An antibody Fv against a YlxR family protein from Ornithinimicrobium

The starting design is an antibody Fv whose heavy chain (HC) lies across helices of an Ornithinimicrobium YlxR family protein, while its light chain (LC) reaches toward the neighboring strands. All the structures and binding effects described here are computed, and none has been measured.

Target sequence, possibly one domain of the protein: MLLRVVARRDEATGRWILRPDERRRGAGRGAYVHPDPQCLQTAIARRAFGRALRLPAGSQTDASAVQERLEQQQE

Starting design: VH: EVQLVQSGAEVKKPGESLKISCKASGYTSKLYYIGWVRQMPGKGLEWMGIIATYNGDTRYSPSFQGQVTISADKSISTAYLQWSSLKASDTAMYYCARGELTQPAFDYWGQGTLVTVSS VL: DIQMTQSPSSLSASVGDRVTITCQASQDVGTFLNWYQQKPGKAPKLLIYDANVLHTGVPSRFSGSGSGTDFTLTISSLQPEDIATYYCQQSNYDKPSTFGQGTKVEIK

Predicted starting complex, target first:
């Protein structure tokens, strides 16, 4: 099952904070990733979230909340 | 707090094998990489490679591919750097360092292991 | 293989001076660029990650800028404790990472 991820701009830093959207209720455009460490790492390395969410070119993202969600699965 | 504790200094002769260790403690994160960094006497930092501790996947610098083996034992939170046959040119300080899955910068470093290889 | 070239190789400046160190990548690395400080006899410490994000506990006189191939570390007002060698590193996990050759900073 794909995990929906949404973005919100942090006004203080200009970075885009990525958050898991488990119930798919978050407003706006979503990106979708397998909840798997390798898939998440590849998406970040290839800047796939910026493209899927149509963020401005060169945008920085913070995926720490998505990593935390995956760590909850690693019981 | 996260700590990386490395095994002690080694004095070896050319041709001998060696395995040095890096033990992680104080972690709450489960998804991280351990990297190894060489620093020859008076020289800069050289990235040797990383291991994804959650699945054992490795990636090496082309300069070190086939020259060393990086491994991990997840059950004791320990990563290893290993030579099958040391050379005098392997004399250096070796650091381990941690990077998280989604933030790859090395945010925690071990104290270093000095390896001296001399005939 | 991505080469990282730092400039200058060394510099000497007075306490209170603004210090600028540059790092150039041979290929576009986006913002996957980190800065480290290494004091003599010590392990390196992370200063800046993702080009411009200050690591926790790092004094605010340090800042980073740049994207793509050209990056800068700035120390706004050099302090005696900033004597160190500084390294940039491109680090993305998609390709083998590389460090720059280092910049030694000394006080006049």
């Amino acid at each position: 099952m794909l995990l929906r991820v949404v973005a919100r701009r942090d006004e203080a830093t200009g970075r885009w904070i990525l958050r898991p959207d488990e119930r798919r209720r978050g407003a706006g455009r979503g990106a979708y990733v397998h909840p798997d460490p390798q898939c998440l790492q590849t998406a970040i390395a290839r800047r796939a979230f910026g493209r899927a969410l149509r963020l401005p070119a060169g945008s920085q993202t913070d995926a720490s909340a998505v990593q935390e969600r995956l760590e909850q699965q690693q019981e | 707090e996260v700590q990386l504790v490395q095994s002690g200094a080694e004095v070896k002769k050319p041709g001998e094998s060696l395995k040095i260790s890096c033990k992680a403690s104080g972690y709450t994160s489960k998804l991280y990489y351990i990297g190894w960094v060489r620093q020859m006497p008076g020289k800069g930092l050289e990235w040797m490679g990383i291991i994804a501790t959650y699945n054992g996947d490795t990636r090496y610098s082309p300069s070190f591919q086939g020259q060393v083996t990086i491994s991990a034992d997840k059950s004791i939170s320990t990563a290893y750097l290993q030579w099958s046959s040391l050379k005098a040119s392997d004399t250096a300080m070796y650091y381990c360092a941690r990077g998280e899955l989604t933030q790859p910068a090395f945010d925690y470093w071990g104290q270093g292991t000095l390896v001296t290889v001399s005939s | 293989d991505i080469q990282m070239t730092q400039s200058p190789s060394s510099l000497s400046a007075s306490v209170g001076d603004r210090v600028t160190i540059t790092c150039q990548a041979s290929q576009d690395v986006g913002t996957f660029l980190n800065w480290y400080q290494q004091k003599p006899g010590k392990a390196p410490k992370l200063l800046i990650y993702d080009a411009n994000v200050l690591h926790t506990g790092v004094p605010s006189r340090f800042s980073g800028s740049g994207s793509g191939t050209d990056f800068t570390l700035t120390i706004s007002s050099l302090q005696p404790e900033d004597i160190a060698t500084y390294y940039c590193q491109q680090s993305n996990y998609d390709k083998p990472s590389t460090f720059g050759q280092g910049t030694k900073v000394e006080i006049k």

Numbering runs sequentially along each chain, and residues without an HC or LC label belong to the target. In the middle of the interface, HC L101 and HC T102 of CDR-H3 sit against P37, L40, Q41, I44, A63 and Q67. CDR-H1 follows the helix carrying Q67, L70 and E71. LC F32 covers I44 and A45, and LC D50 and LC D94 form salt bridges with R15 and R46, respectively. This design is the current lead at the outset.

The first mutant changes LC V to Q at position 29 and LC Y to E at position 49, and its predicted affinity is far lower. LC V29, in CDR-L1, has no stable contact with the target, and framework residue LC Y49 only grazes R15. The mutant cannot be placed reliably, so contacts offer no explanation, though the original residues may support the binding loops.

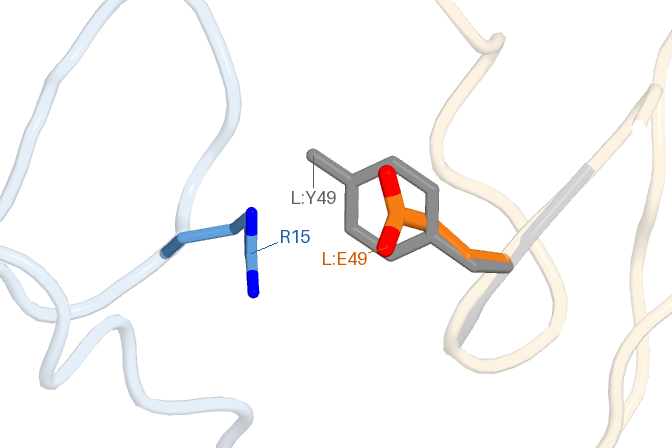
LC Y to E at position 49 near R15, overlaid on the earlier pose, with the old side chain gray, the new one orange and target residues blue. Only one of the repeated predictions is pictured each time, with dashes for its possible hydrogen bonds; the discussion ignores those that don't recur across predictions.

With HC S to D at position 29 and HC Y to E at position 54, computed binding goes down sharply. HC S29 hydrogen-bonds to Q67 and E71, and HC Y54 in CDR-H2 rests on P37. No dependable pose emerges. An aspartate beside E71 could be repelled, and glutamate is a poor substitute for a ring against proline, so either may be responsible.

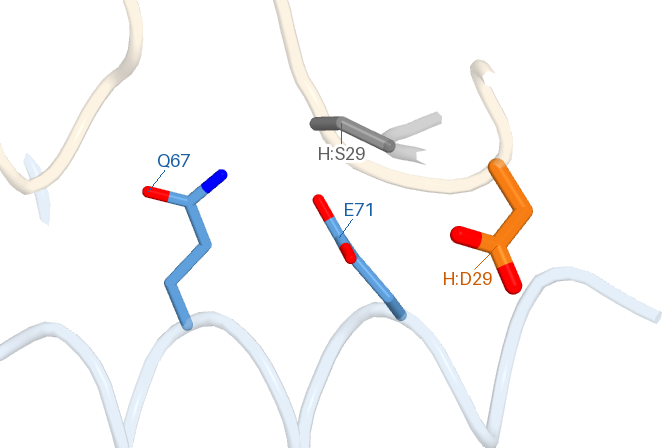
HC S to D at position 29, overlaid on the earlier pose, with Q67 and E71.

Combining HC L to V at position 101 with LC N to Q at position 52 gives a poorer predicted binder. Valine keeps L40 and Q41 but no longer reaches P37 or Q67. In CDR-L2, LC Q52 retains the hydrogen bond to Q60 and adds some packing there. The shorter HC side chain is the likelier cause, although it is not tested alone.

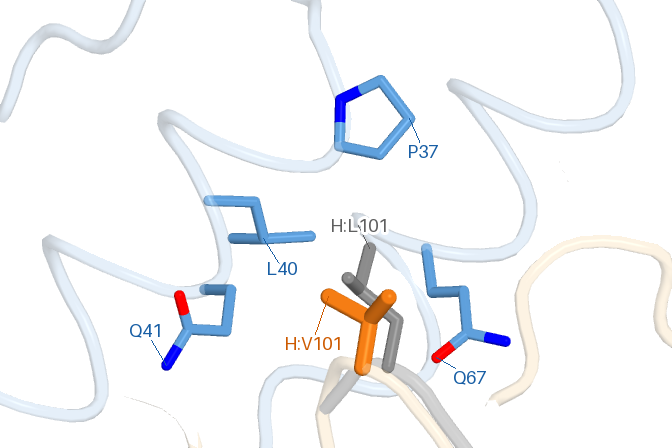
HC L to V at position 101, with P37, L40, Q41 and Q67.

HC L to M at position 101 with LC G to R at position 30 comes out far behind in the prediction, and its placement is uncertain. Flexible methionine may fill the space by P37 and L40 less well than branched leucine. LC G30 just brushes R47, so an arginine there could also bring like charges together.

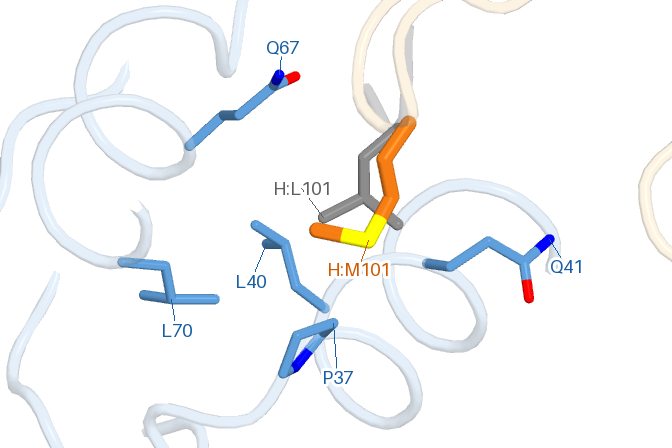
HC L to M at position 101, overlaid on the earlier pose, with P37, L40, Q41, Q67 and L70.

The next mutant carries HC L to F at position 31 and HC L to V at position 101, and is a much poorer predicted binder. HC L31 lies against P37, Q67, L70, E71 and Q74, so both mutations alter the packing around P37 and Q67. With no trustworthy pose, their effects cannot be separated, though the valine has already appeared in one setback.

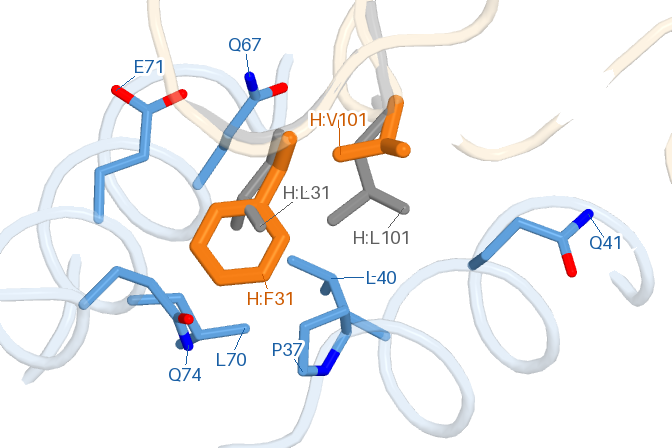
HC L to F at position 31 and HC L to V at position 101, overlaid on the earlier pose, with P37, L40, Q41, Q67, L70, E71 and Q74.

For HC K to T at position 30 plus HC Y to R at position 33, predicted affinity is much lower. In the current lead, HC K30 makes a backbone hydrogen bond to E71, and HC Y33 skims Q41. The mutant finds no convincing pose. Losing a positive charge near the acidic E71 and E75 could matter, as could losing the ring.

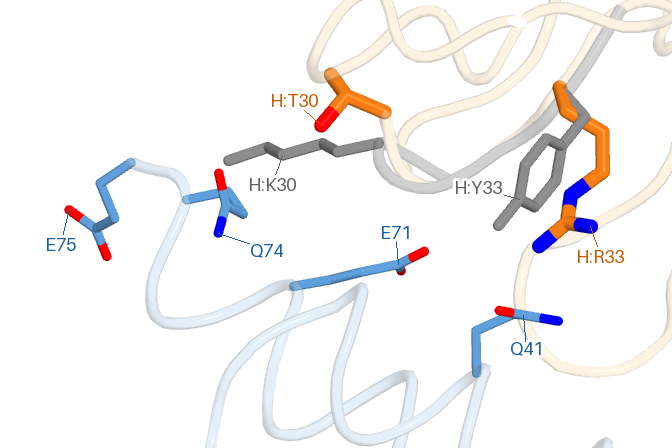
HC K to T at position 30 and HC Y to R at position 33, overlaid on the earlier pose, with Q41, E71, Q74 and E75.

HC T to V at position 102, on its own, sends computed binding steeply down and leaves the pose unresolved. Threonine nestles against L40, I44 and A63 and hydrogen-bonds to Q67 through both backbone and side chain. Valine has nearly the same shape but no hydroxyl, which suggests that this version of the loop relies on the side-chain bond.

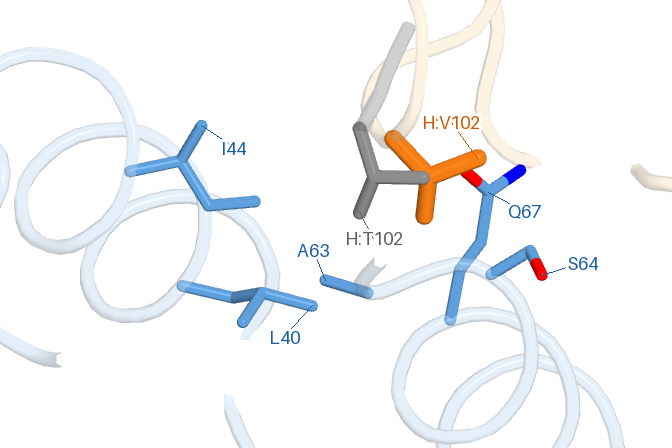
HC T to V at position 102, overlaid on the earlier pose, with L40, I44, A63, S64 and Q67.

Changing HC E to K at position 100 yields a better predicted binder, which becomes the current lead. Both side chains make only glancing contact with Q67, so the local contacts do not explain the gain. Elsewhere, HC Y33 now packs against Q41, HC Y54 hydrogen-bonds to Q38 and LC T31 to R47, while LC D50 loses its packing on Q60. The charge reversal may let the Fv settle differently.

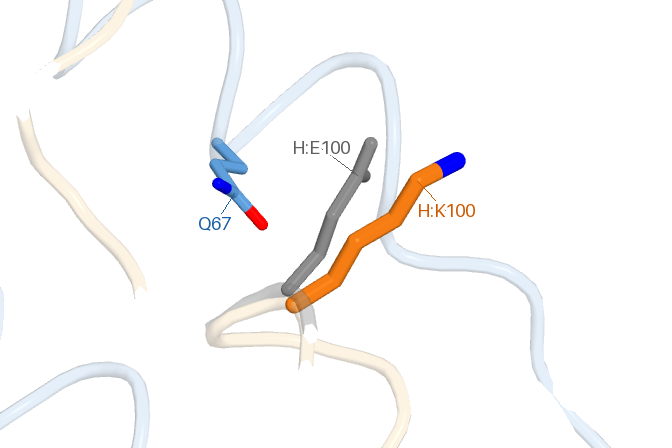
HC E to K at position 100, with Q67.

On that background, HC L to I at position 101 together with HC T to V at position 102 comes out ahead in the prediction, and both are carried forward. Isoleucine keeps P37 and Q41 and trades packing on Q67 for L40, which leucine does not reach in the lysine mutant. Valine gives up the side-chain hydrogen bond to Q67 but preserves the backbone bond and the packing. The same valine was costly earlier, so its effect depends on context, presumably on HC K100, HC I101 or both.

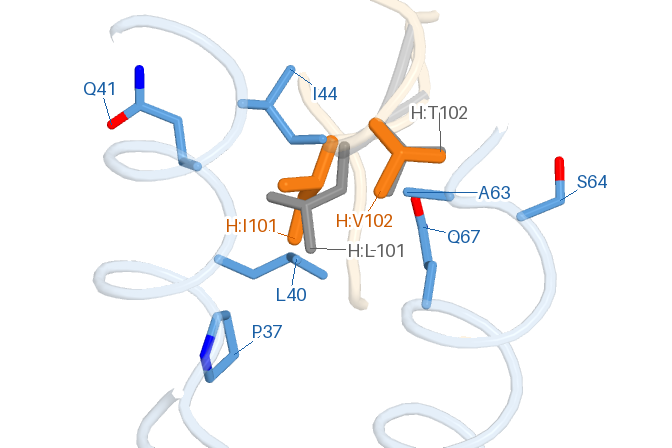
HC L to I at position 101 and HC T to V at position 102, with P37, L40, Q41, I44, A63, S64 and Q67.

With HC L to F at position 31 and LC G to Y at position 30, predicted affinity is higher, and this mutant takes over as the current lead. Phenylalanine holds P37, L70 and E71, lets go of Q74 and adds a backbone hydrogen bond to E71, as does neighboring HC K30. Tyrosine packs against R47 where glycine had no lasting contact, plausibly because a ring suits arginine's flat, charged end. Meanwhile, LC T31 moves from R47 to Q60, and HC I101 from Q41 to Q67. Neither mutation can be credited alone, but phenylalanine is evidently acceptable in this setting.

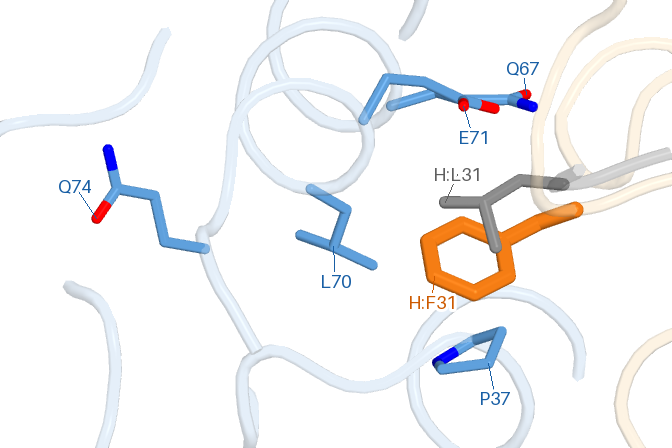
HC L to F at position 31, with P37, Q67, L70, E71 and Q74.

HC A to F at position 52 with LC S to N at position 91 falls far behind the current lead in the prediction. Neither original residue engages the target, and LC N91 in CDR-L3 does not either. The new ring meets Q41, but HC Y33 loses that contact, and the hydrogen bonds from HC Y54 to Q38 and HC K30 to E71 disappear. New CDR-H1 packing around D36, P37 and L40 apparently does not compensate.

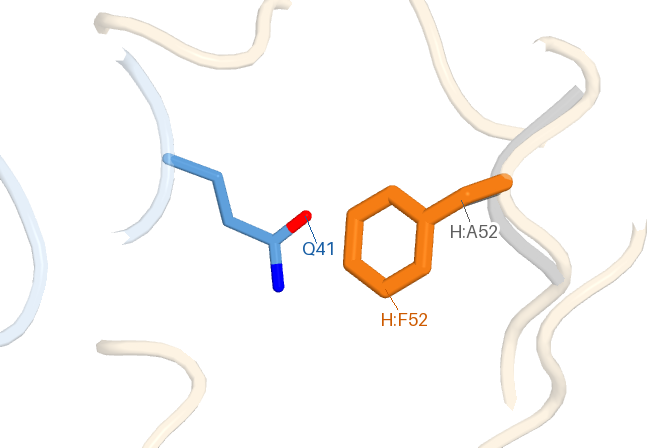
HC A to F at position 52, with Q41.

Computed binding drops heavily with HC Y to D at position 54 and HC V to F at position 102, and no reliable pose is found. Aspartate removes the ring that lies on P37 and Q38 and hydrogen-bonds to the latter. Phenylalanine may simply be too large for the space among L40, I44 and A63.

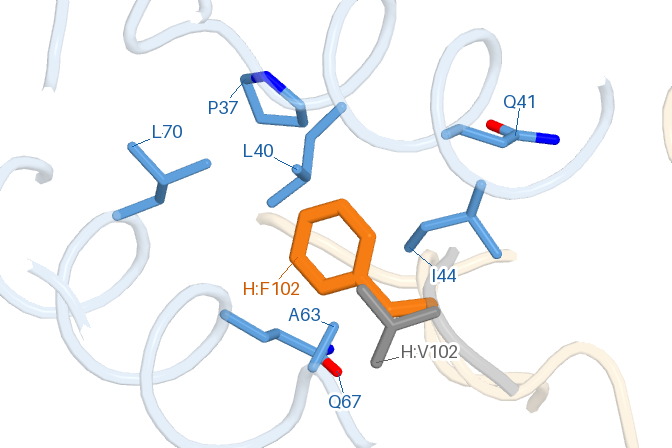
HC V to F at position 102, with P37, L40, Q41, I44, A63, Q67 and L70.

HC Y to H at position 33 leaves predicted affinity about the same, so the current lead stays. Histidine keeps the packing against Q41 and adds a hydrogen bond to it, as does HC Y54. Such bonds may do little more than replace bonds to water.

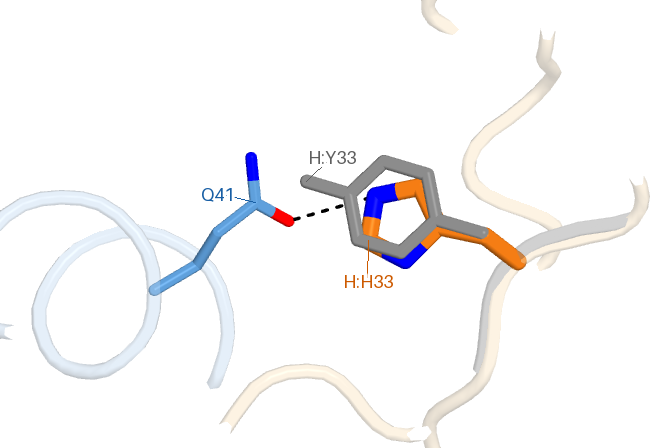
HC Y to H at position 33, with Q41.

Pairing HC N to Y at position 55 with LC D to L at position 94 makes a poorer predicted binder. Where asparagine hardly reaches Q38, tyrosine packs against P37 and Q38, but HC Y54 loses P37, HC Y33 loses Q41 and HC K30 loses its backbone bond to E71. Leucine touches A45 and R46 yet cannot form aspartate's salt bridge, a plausible part of the cost.

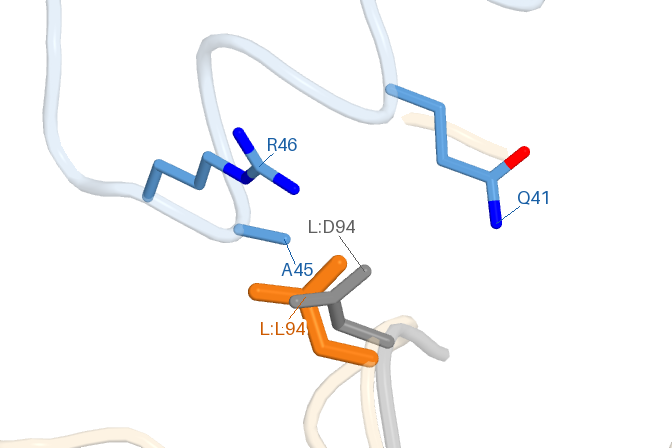
LC D to L at position 94, with Q41, A45 and R46.

When HC N to Y at position 55 is joined by LC S to N at position 91, computed binding goes down. The tyrosine again lies on P37 and Q38, and the asparagine stays clear of the target. HC F31 gains packing on Q67 and HC Y33 a hydrogen bond to Q41, but the bonds from HC Y54 to Q38 and from the HC V102 backbone to Q67 are lost.

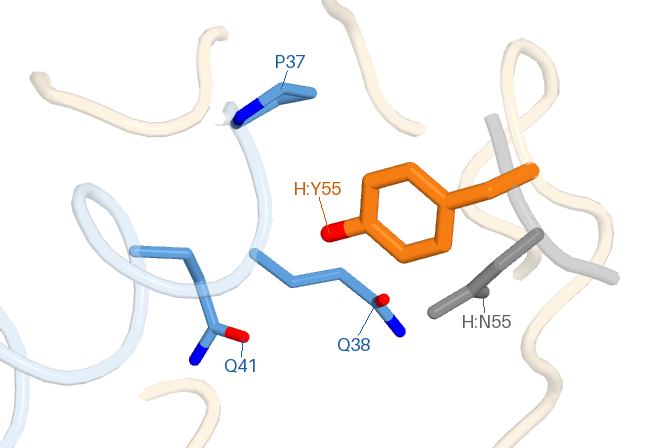
HC N to Y at position 55, with P37, Q38 and Q41.

HC A to F at position 52 with HC N to Y at position 55 comes out roughly level in the prediction and is not kept. The phenylalanine sits on P37 and Q38, the tyrosine hydrogen-bonds to D36 and touches Q38, and HC D57 bonds to Q38. In exchange, HC Y54 loses its P37 packing and Q38 bond, and HC K30 its backbone bond to E71. Since the two rings are tolerated together, suspicion for the earlier losses shifts toward their LC partners.

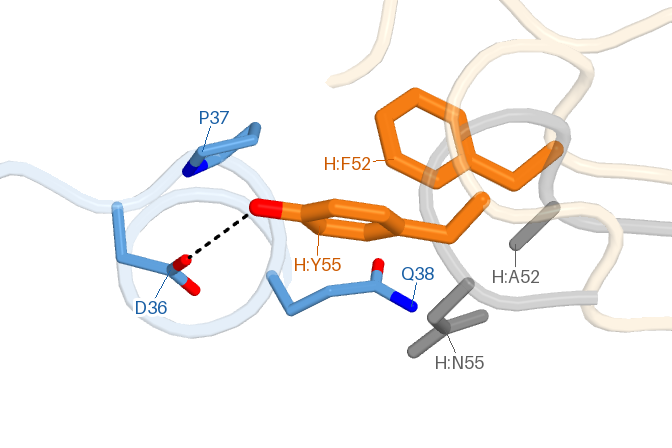
HC A to F at position 52 and HC N to Y at position 55, with D36, P37 and Q38.

The best design overall carries HC F31, HC K100, HC I101, HC V102 and LC Y30. It is a far better predicted binder than the start, and its interface is modelled with confidence.

Final design: VH: EVQLVQSGAEVKKPGESLKISCKASGYTSKFYYIGWVRQMPGKGLEWMGIIATYNGDTRYSPSFQGQVTISADKSISTAYLQWSSLKASDTAMYYCARGKIVQPAFDYWGQGTLVTVSS VL: DIQMTQSPSSLSASVGDRVTITCQASQDVYTFLNWYQQKPGKAPKLLIYDANVLHTGVPSRFSGSGSGTDFTLTISSLQPEDIATYYCQQSNYDKPSTFGQGTKVEIK

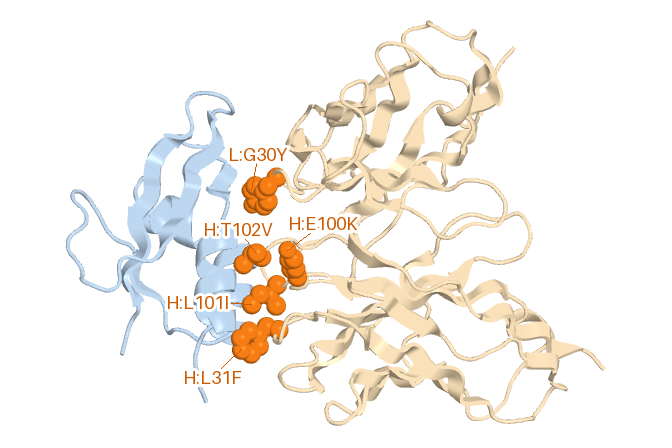
The whole final complex, with the target pale blue, the binder pale orange and the side chains that differ from the start as orange spheres.

The predictions favor branched, nonpolar side chains on the central helical patch: HC I101 against P37 and L40, and HC V102 against L40, I44 and A63, with its backbone bonded to Q67. That valine is favored only in the company of HC I101 and HC K100, and lysine outperforms glutamate at HC position 100. Rings surround this core, with HC F31 on P37 and L70, HC Y54 on P37 and Q38, tyrosine or histidine at HC position 33 on Q41, and LC Y30 and LC F32 on R47. At the edges, the favored design matches charges, setting HC K30 against E75, LC D50 against R15 and LC D94 against R46, while HC S29 hydrogen-bonds to E71 and LC N52 to Q60.

The predictions argue against acids at HC positions 29 and 54, valine or methionine at HC position 101, a large ring at HC position 102, asparagine at LC position 91 and removal of the R46 salt bridge, although each was tested only with a second mutation. Extra rings in CDR-H2 bring no predicted gain, apparently because their new contacts displace existing ones.